# Substitutions in a minibinder against a Sebaldella variant SH3 domain protein

The target is a variant SH3 domain protein from Sebaldella.

Target sequence: MKVKVNKKHVSEGNFPLFKAGSTILLKDECNEFFAWYSCEIEGYSTYIHEDYFENGKLTADYNPTELDAESGDILEVLLIKNNWLYCRTQNESYGWIPGDNVKTI

Starting binder: QKIIEKRYKNPKILRYIDEDDGITITITIHKIGDDTVIVITIIKRDKDTGIVPETNYFFVLDEDGNIIEVN

This is the structural model for those sequences.
Amino acid sequence: MKVKVNKKHVSEGNFPLFKAGSTILLKDECNEFFAWYSCEIEGYSTYIHEDYFENGKLTADYNPTELDAESGDILEVLLIKNNWLYCRTQNESYGWIPGDNVKTI
Amino acid sequence: QKIIEKRYKNPKILRYIDEDDGITITITIHKIGDDTVIVITIIKRDKDTGIVPETNYFFVLDEDGNIIEVN
């Protein structure tokens, strides 16, 4: 699936790839984004979707890095988690972007 | 044990959980821009490792309700 960016998105941070089995410290559920939680992983403060952890541990490799994207950019959608899209750019960059910032093409 | 969970906000969610087999099937309905996207996620937990391979299917509905297959 491809989308076109219609509202600029600025990344809030860069994170390493966190490996399955890593311990997470779960914090609060995000009111704005259902099933997303604030958390701490390896000393990084970030966010995680409910599908990526169980019993205080990652169930999959996870990179919460958000995508820097400009209006008009074309993205390949790899994953959709409750209105957040994990995408690949034409320059082989990867990251999360809100669904509100894009439209399908 | 089998559990059904529902949410009627954006995204709308219907979830089926089979705890004995470690299977979760989630159907979410997203609004992406002006479009409706249906996502079907199938998760099967490996009971020995806890590792979960994830499978997603995307269905895009246009303004007329036609399906655009995406993967």
């Amino acid at each position: 699936m491809k989308v076109k960016v219609n509202k600029k998105h600025v990344s809030e941070g860069n994170f390493p790839l966190f490996k399955a089995g890593s311990t997470i410290l779960l914090k609060d559920e995000c009111n704005e984004f259902f099933a997303w939680y604030s958390c701490e992983i390896e000393g990084y403060s970030t966010y995680i979707h409910e599908d990526y952890f169980e019993n205080g541990k990652l169930t999959a490799d996870y990179n919460p890095t958000e995508l820097d994207a400009e209006s008009g950019d074309i993205l390949e959608v790899l994953l959709i988690k409750n209105n957040w899209l994990y995408c690949r750019t034409q320059n082989e960059s990867y990251g999360w972007i809100p669904g509100d910032n894009v439209k399908t093409i | 044990q089998k559990i059904i969970e529902k949410r009627y906000k954006n995204p709308k969610i219907l979830r089926y959980i089979d705890e004995d087999d470690g299977i979760t099937i989630t159907i979410t309905i997203h609004k992406i821009g002006d479009d409706t996207v249906i996502v079907i996620t199938i998760i099967k937990r490996d009971k020995d490792t806890g590792i979960v391979p994830e499978t997603n299917y995307f269905f895009v509905l246009d303004e007329d309700g036609n399906i655009i297959e995406v993967n």

All structures, and all verdicts on whether a change strengthens, weakens or preserves binding, are computed rather than measured.

## Trial 1: Pro11→Tyr, Asp35→Leu, Phe58→Glu

The predicted effect of these binder substitutions is neutral, so the starting design remains the parent, the best design so far. Binder Pro11 rests against target Asn82; tyrosine also reaches target Asn83 and hydrogen-bonds to the backbone of target Glu32 and Phe34. Losses may offset this as the pose shifts: binder residue 35 gives up its hydrogen bond to target Thr104, and binder residue 58 its packing against target Met1, Leu78 and Leu79.

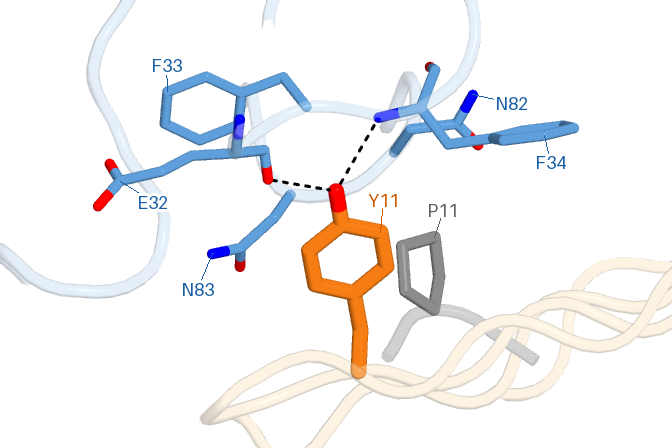
Pro11→Tyr near target Glu32, Phe34, Asn82 and Asn83, with the old side chain gray, the new orange and target residues blue. These views use one predicted model apiece and draw its polar contacts as dashes; some don't hold up in repeat predictions, and the text doesn't count them.

## Trial 2: Ile32→Met, Glu54→Asp, Phe58→Leu, Val70→Glu

With these substitutions, predicted binding weakens sharply. No reliable pose emerges, so the cause is uncertain. Disturbing the fit of binder Ile32 against target Leu85 and Thr104 is one possibility.

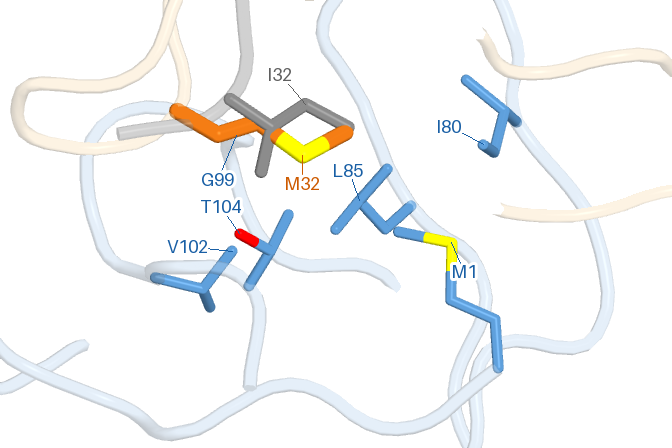
Ile32→Met near target Ile80, Leu85 and Thr104.

## Trial 3: Arg7→Lys, Ile13→Val

Modelled binding with this pair holds, and the parent stays. Both smaller side chains largely withdraw from target Phe34. In the shifted pose, binder Arg15 gains a salt bridge to target Asp51, which may compensate.

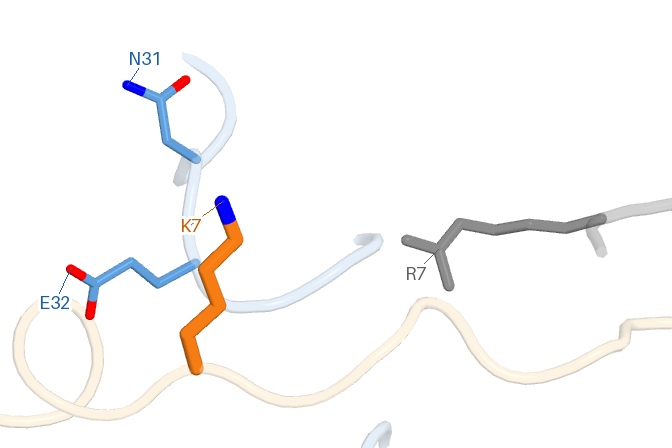
Arg7→Lys near target Asn31 and Glu32, with the old binder overlaid on the new pose.

## Trial 4: Pro11→Tyr, Thr28→Val, Asp35→Tyr

This set is a predicted gain for binding and becomes the parent. The pose shifts, and binder Tyr11 repeats its trial 1 contacts. Binder Val28 packs against target Asn82, which threonine only grazes, while binder Tyr35 keeps the packing against target Thr104 without aspartate's hydrogen bond. Since trial 1 also contains Tyr11, the benefit appears to depend on the combination.

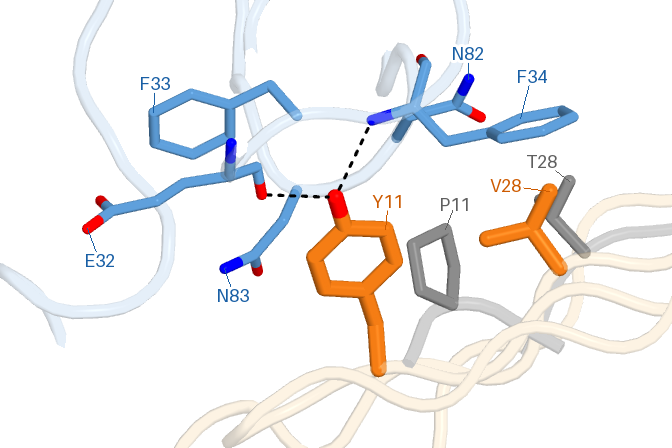
Pro11→Tyr and Thr28→Val near target Glu32, Phe34, Asn82 and Asn83.

## Trial 5: Glu5→Lys, Ile43→Lys

The computed call on this pair is favorable, and both are carried forward. Binder position 43 goes from no stable contact to a salt bridge with target Asp51, while position 5 has no lasting contact either way. The bridge is the likelier explanation, although both substitutions add positive charge that may suit the target's acidic surface.

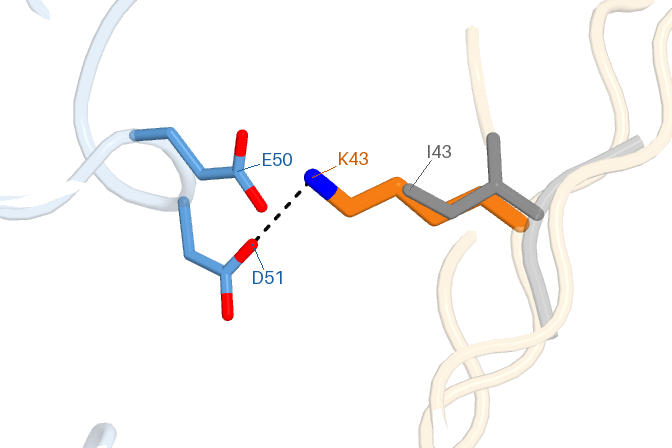
Ile43→Lys near target Glu50 and Asp51.

## Trial 6: Ile13→Lys, Val28→Gln

With these substitutions, predicted binding falls steeply. Binder residue 13 trades packing against target Phe34 for a salt bridge to target Glu50, and binder residue 28 trades packing for a hydrogen bond at target Asn82. The pose shifts, costing binder Tyr11 one hydrogen bond. Polar groups must shed water to pair, so the new bonds may not repay the lost packing.

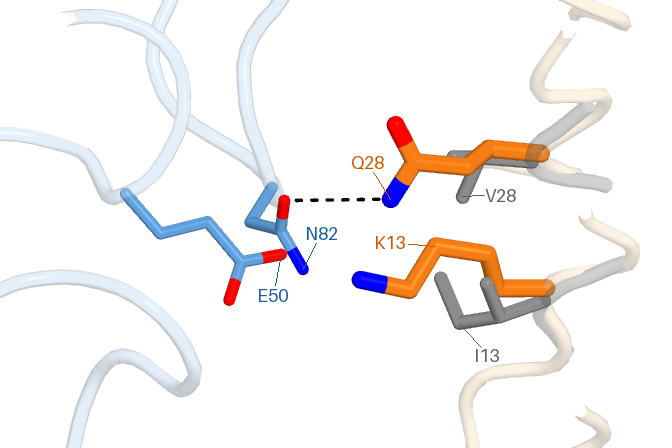
Ile13→Lys and Val28→Gln near target Glu50 and Asn82, with the old binder overlaid on the new pose.

## Trial 7: Ile32→Val, Glu69→Asp

Modelled binding with this pair worsens greatly. Each side chain is just one carbon smaller, yet binder residue 32 loses target Leu85, and binder residue 69 loses its packing and hydrogen bond with target Met1. Reach probably matters at one or both sites.

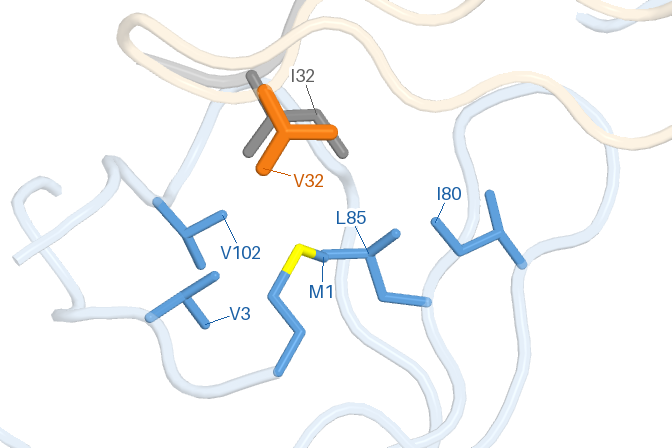
Ile32→Val near target Val3, Leu85 and Val102.

## Trial 8: Tyr8→Asn, Glu54→His

This pair is a predicted loss for binding. The ring of binder Tyr8 lies against target Glu32 and Phe34, whereas asparagine finds no stable partner. Binder His54 packs against target Asp51 and Tyr52, removing glutamate's repulsion with the former but also its salt bridge to target Lys81. Either change could be responsible.

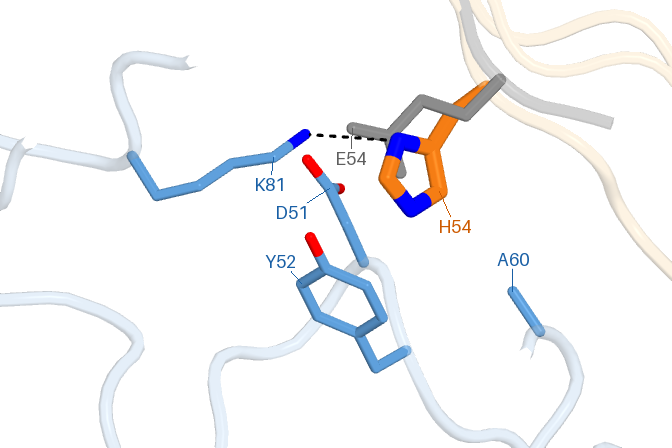
Glu54→His near target Asp51, Tyr52 and Lys81, with the old binder overlaid on the new pose.

## Trial 9: Tyr11→Leu, Glu54→Asn

The computed verdict here is strongly unfavorable. Binder Leu11 still meets target Asn82, but its side chain cannot replace tyrosine's hydrogen bonds. Binder Asn54 exchanges the salt bridge to target Lys81 for a hydrogen bond to target Asp51, which loses its bridge to binder Lys43.

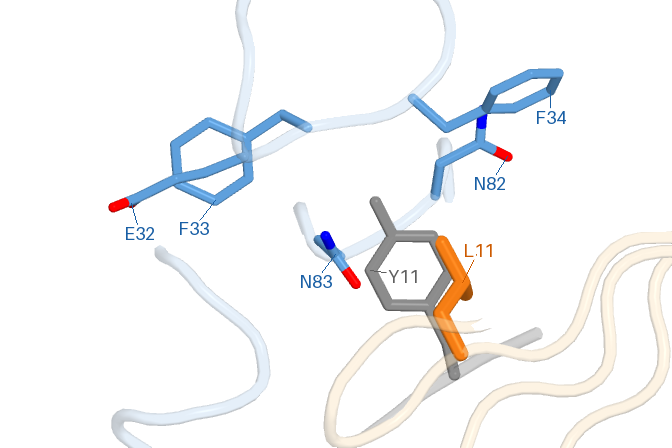
Tyr11→Leu near target Glu32, Phe34 and Asn82.

## Trial 10: Glu54→Leu, Phe58→Glu, Leu61→Phe, Glu63→Lys

With these substitutions, predicted binding improves, and all four enter the parent. Binder Leu54 packs against target Asp51, plausibly relieving enough charge repulsion to outweigh the lost bridge to target Lys81. Binder residue 58, previously without stable contact, only brushes target Ile80, and binder residues 61 and 63 remain disengaged. Leu54 is the clearest candidate, but is not tested alone.

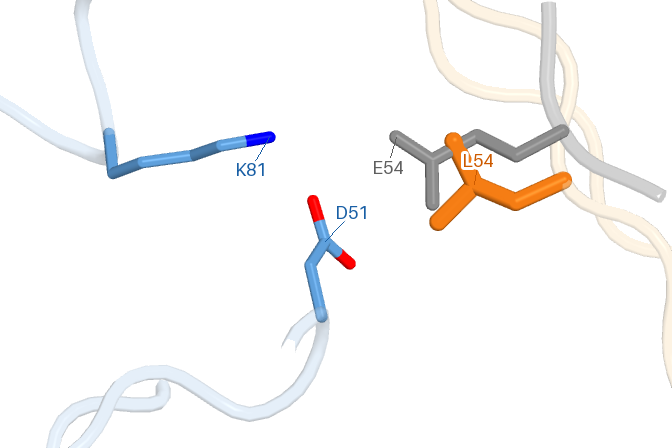
Glu54→Leu near target Asp51 and Lys81.

## Trial 11: Tyr35→His, Glu58→Leu

Modelled binding with this pair holds, leaving the parent unchanged. Binder His35 loses tyrosine's contact with target Met1 but adds a hydrogen bond to target Thr104, perhaps an even exchange. Binder residue 58 merely skims target Ile80, whether charged or hydrophobic.

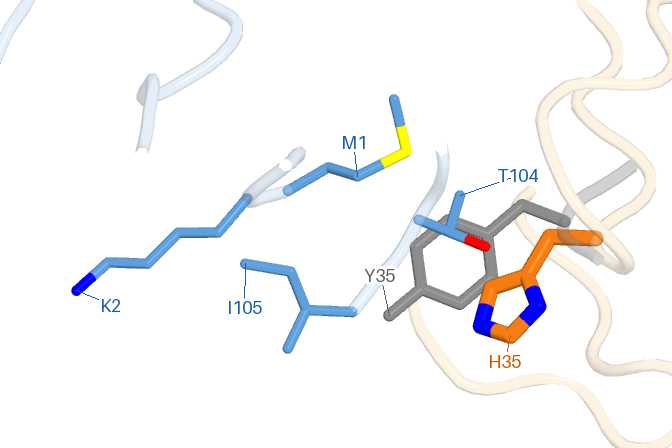
Tyr35→His near target Met1 and Thr104.

## Trial 12: Asn10→Phe, Arg15→Asn, Tyr35→Phe, Leu54→Ala

This set is a large predicted loss, with no dependable pose. It removes the side chains behind binder Asn10's hydrogen bond to target Asp100 and binder Arg15's salt bridge to target Glu50. Those are plausible causes, but the four effects cannot be separated.

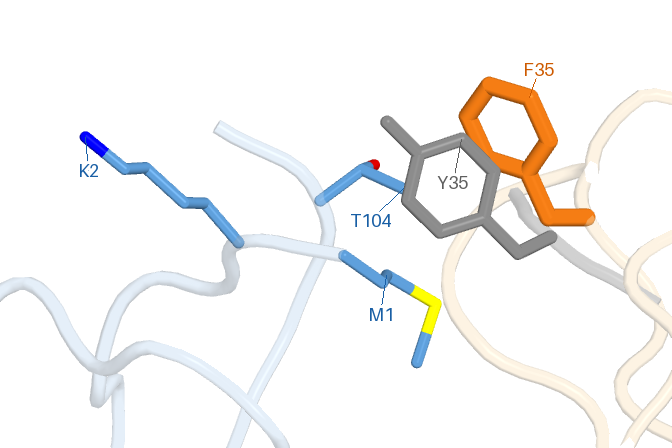
Tyr35→Phe near target Met1 and Thr104, with the variant overlaid on the parent's pose.

## Trial 13: Arg7→Lys, Ile13→Val, Asp34→Glu

The computed call on these substitutions is neutral, so the parent stays. Binder residue 7 has no stable contact before or after, and binder Val13 preserves the packing against target Phe34. Binder residue 34 loses a backbone hydrogen bond to target Thr104, apparently at little cost.

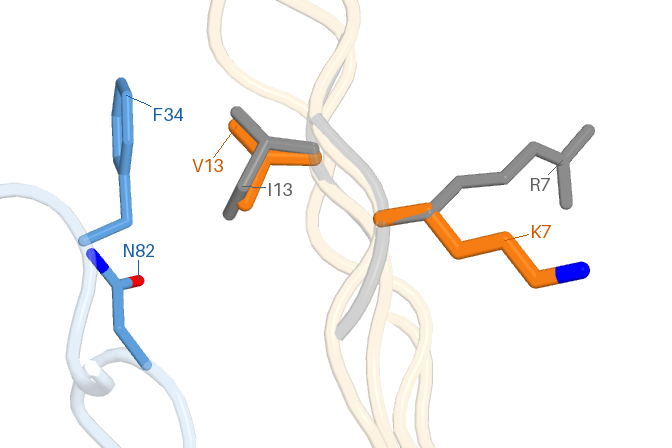
Ile13→Val and Arg7→Lys, shown with target Phe34 and Asn82.

## Trial 14: Ile4→Val, Lys6→Phe, Val28→Tyr

With this set, predicted binding weakens greatly. Binder Tyr28 keeps contact with target Asn82 and adds hydrogen bonds to target Glu50 and Asp51. However, the pose shifts, and binder residues 4, 6 and 15 all stop packing against target Phe34. Uncovering that ring may cost more than the new bonds supply.

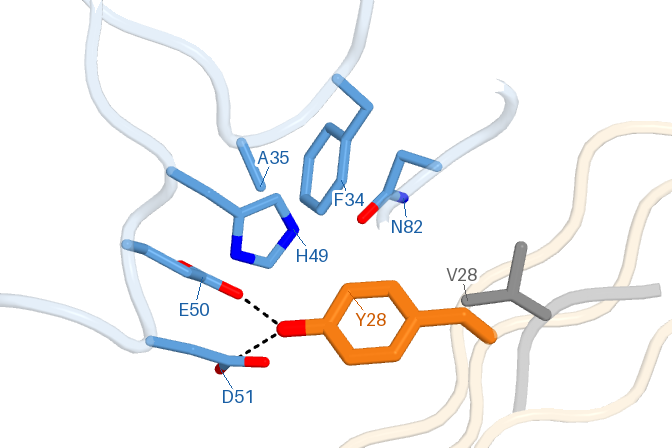
Val28→Tyr near target Phe34, Glu50, Asp51 and Asn82.

## Trial 15: Tyr11→Ser, Arg15→Lys, His30→Lys

Modelled binding with these substitutions worsens sharply, and the binder cannot be placed reliably. In the parent, Tyr11 and His30 both lie against target Asn83 and hydrogen-bond to the target backbone. Small serine and flexible lysine probably reproduce those rings poorly, though replacing binder Arg15 may also contribute.

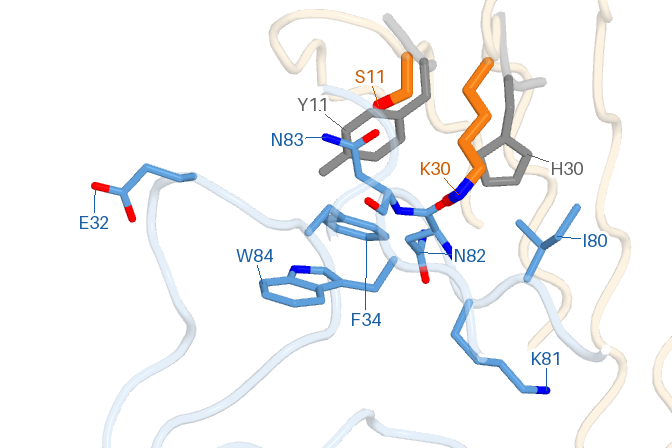
His30→Lys and Tyr11→Ser, shown with target Glu32, Phe34, Ile80 and Asn83.

## Trial 16: Tyr11→Gln, Arg15→Leu, Ile32→Asn

This combination is a heavy predicted loss. Without a trustworthy pose, only the parent's contacts offer clues. The binder gives up the Tyr11 ring, the charge that pairs with target Glu50, and the hydrophobic side chain facing target Leu85.

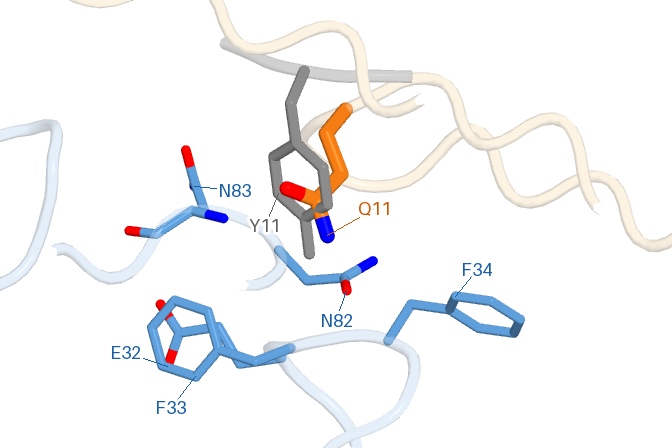
Tyr11→Gln, shown with target Glu32, Phe34 and Asn82.

## Trial 17: Tyr8→Gln, Ile13→Val, Glu69→Asn

The computed verdict on this set is strongly unfavorable. Binder residue 8 loses its packing against target Glu32 and Phe34, binder residue 69 scarcely reaches target Met1, and binder Ile32 leaves target Leu85. Binder Val13 keeps its contact and is tolerated in trials 3 and 13, so suspicion falls on the other two substitutions.

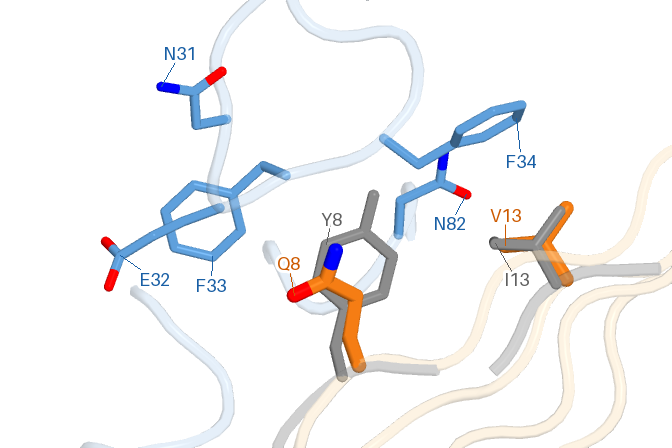
Tyr8→Gln and Ile13→Val near target Asn31, Glu32 and Phe34.

## Trial 18: Tyr11→Phe, Ile13→Met, Val37→Leu

With these substitutions, predicted binding drops steeply. Binder Phe11 and Met13 both touch target Phe34, but Phe11 lacks tyrosine's hydroxyl and loses both hydrogen bonds. Binder residue 37 keeps target Ile80 and loses target Met1. This suggests that the hydroxyl matters, without isolating it.

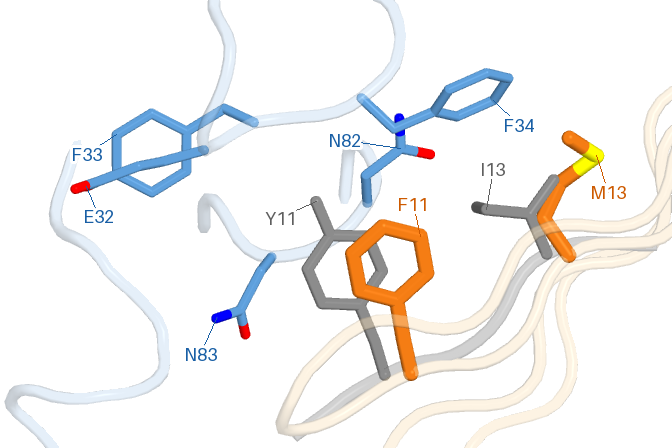
Tyr11→Phe and Ile13→Met near target Glu32, Phe34 and Asn82.

## Trial 19: Lys6→Phe, Tyr8→His, His30→Leu, Tyr35→Ile

Modelled binding with this set is far worse. Binder Leu30 loses histidine's close packing and its hydrogen bond to the backbone of target Asn83. Binder His8 only grazes target Glu32, and binder Ile35 loses target Met1, although binder Phe6 retains target Phe34. Several losses probably add up.

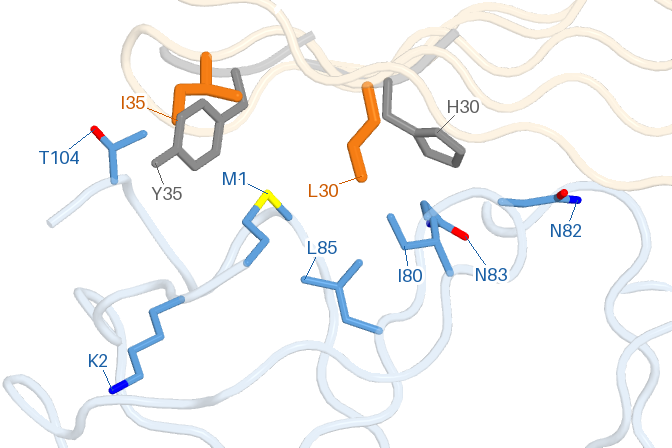
His30→Leu and Tyr35→Ile near target Met1, Ile80, Asn83 and Thr104.

## The final design

The best design comes from trial 10 and carries the substitutions of trials 4, 5 and 10. Its predicted binding is far better than the starting design's, and its interface is modelled with confidence.

Final binder: QKIIKKRYKNYKILRYIDEDDGITITIVIHKIGDYTVIVITIKKRDKDTGIVPLTNYEFVFDKDGNIIEVN

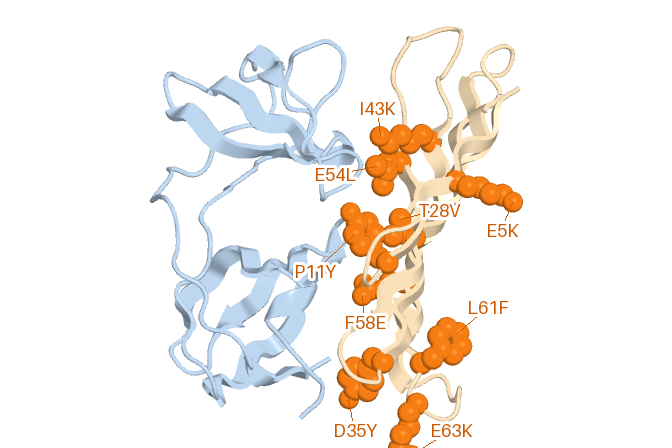
The final complex, with the target pale blue, the binder pale orange and side chains that differ from the start as orange spheres.

## What this target wants from a binder

Every trial combines substitutions, so preferences at single positions are inferences. The predictions favor surrounding target Phe34 with binder Ile4, Lys6, Tyr8, Arg15 and isoleucine or valine at position 13. They also favor binder Tyr11, which hydrogen-bonds to that loop's backbone while packing against target Asn82 and Asn83.

Along target residues 80 to 85, the preferred binder side chains are a compact valine at 28, a hydrogen-bonding histidine at 30 and a hydrophobic isoleucine at 32. Binder Val37 and the long Glu69 engage target Met1, while binder position 35 accepts tyrosine or histidine.

Facing the acidic target Glu50 and Asp51, the predictions favor positive binder Arg15 and Lys43, with uncharged Leu54 in place of an acid. They disfavor binder variants that remove Tyr8 or Tyr11, replace Arg15 or His30, shorten residues 32 and 69, or exchange packing around target Phe34 for new polar bonds.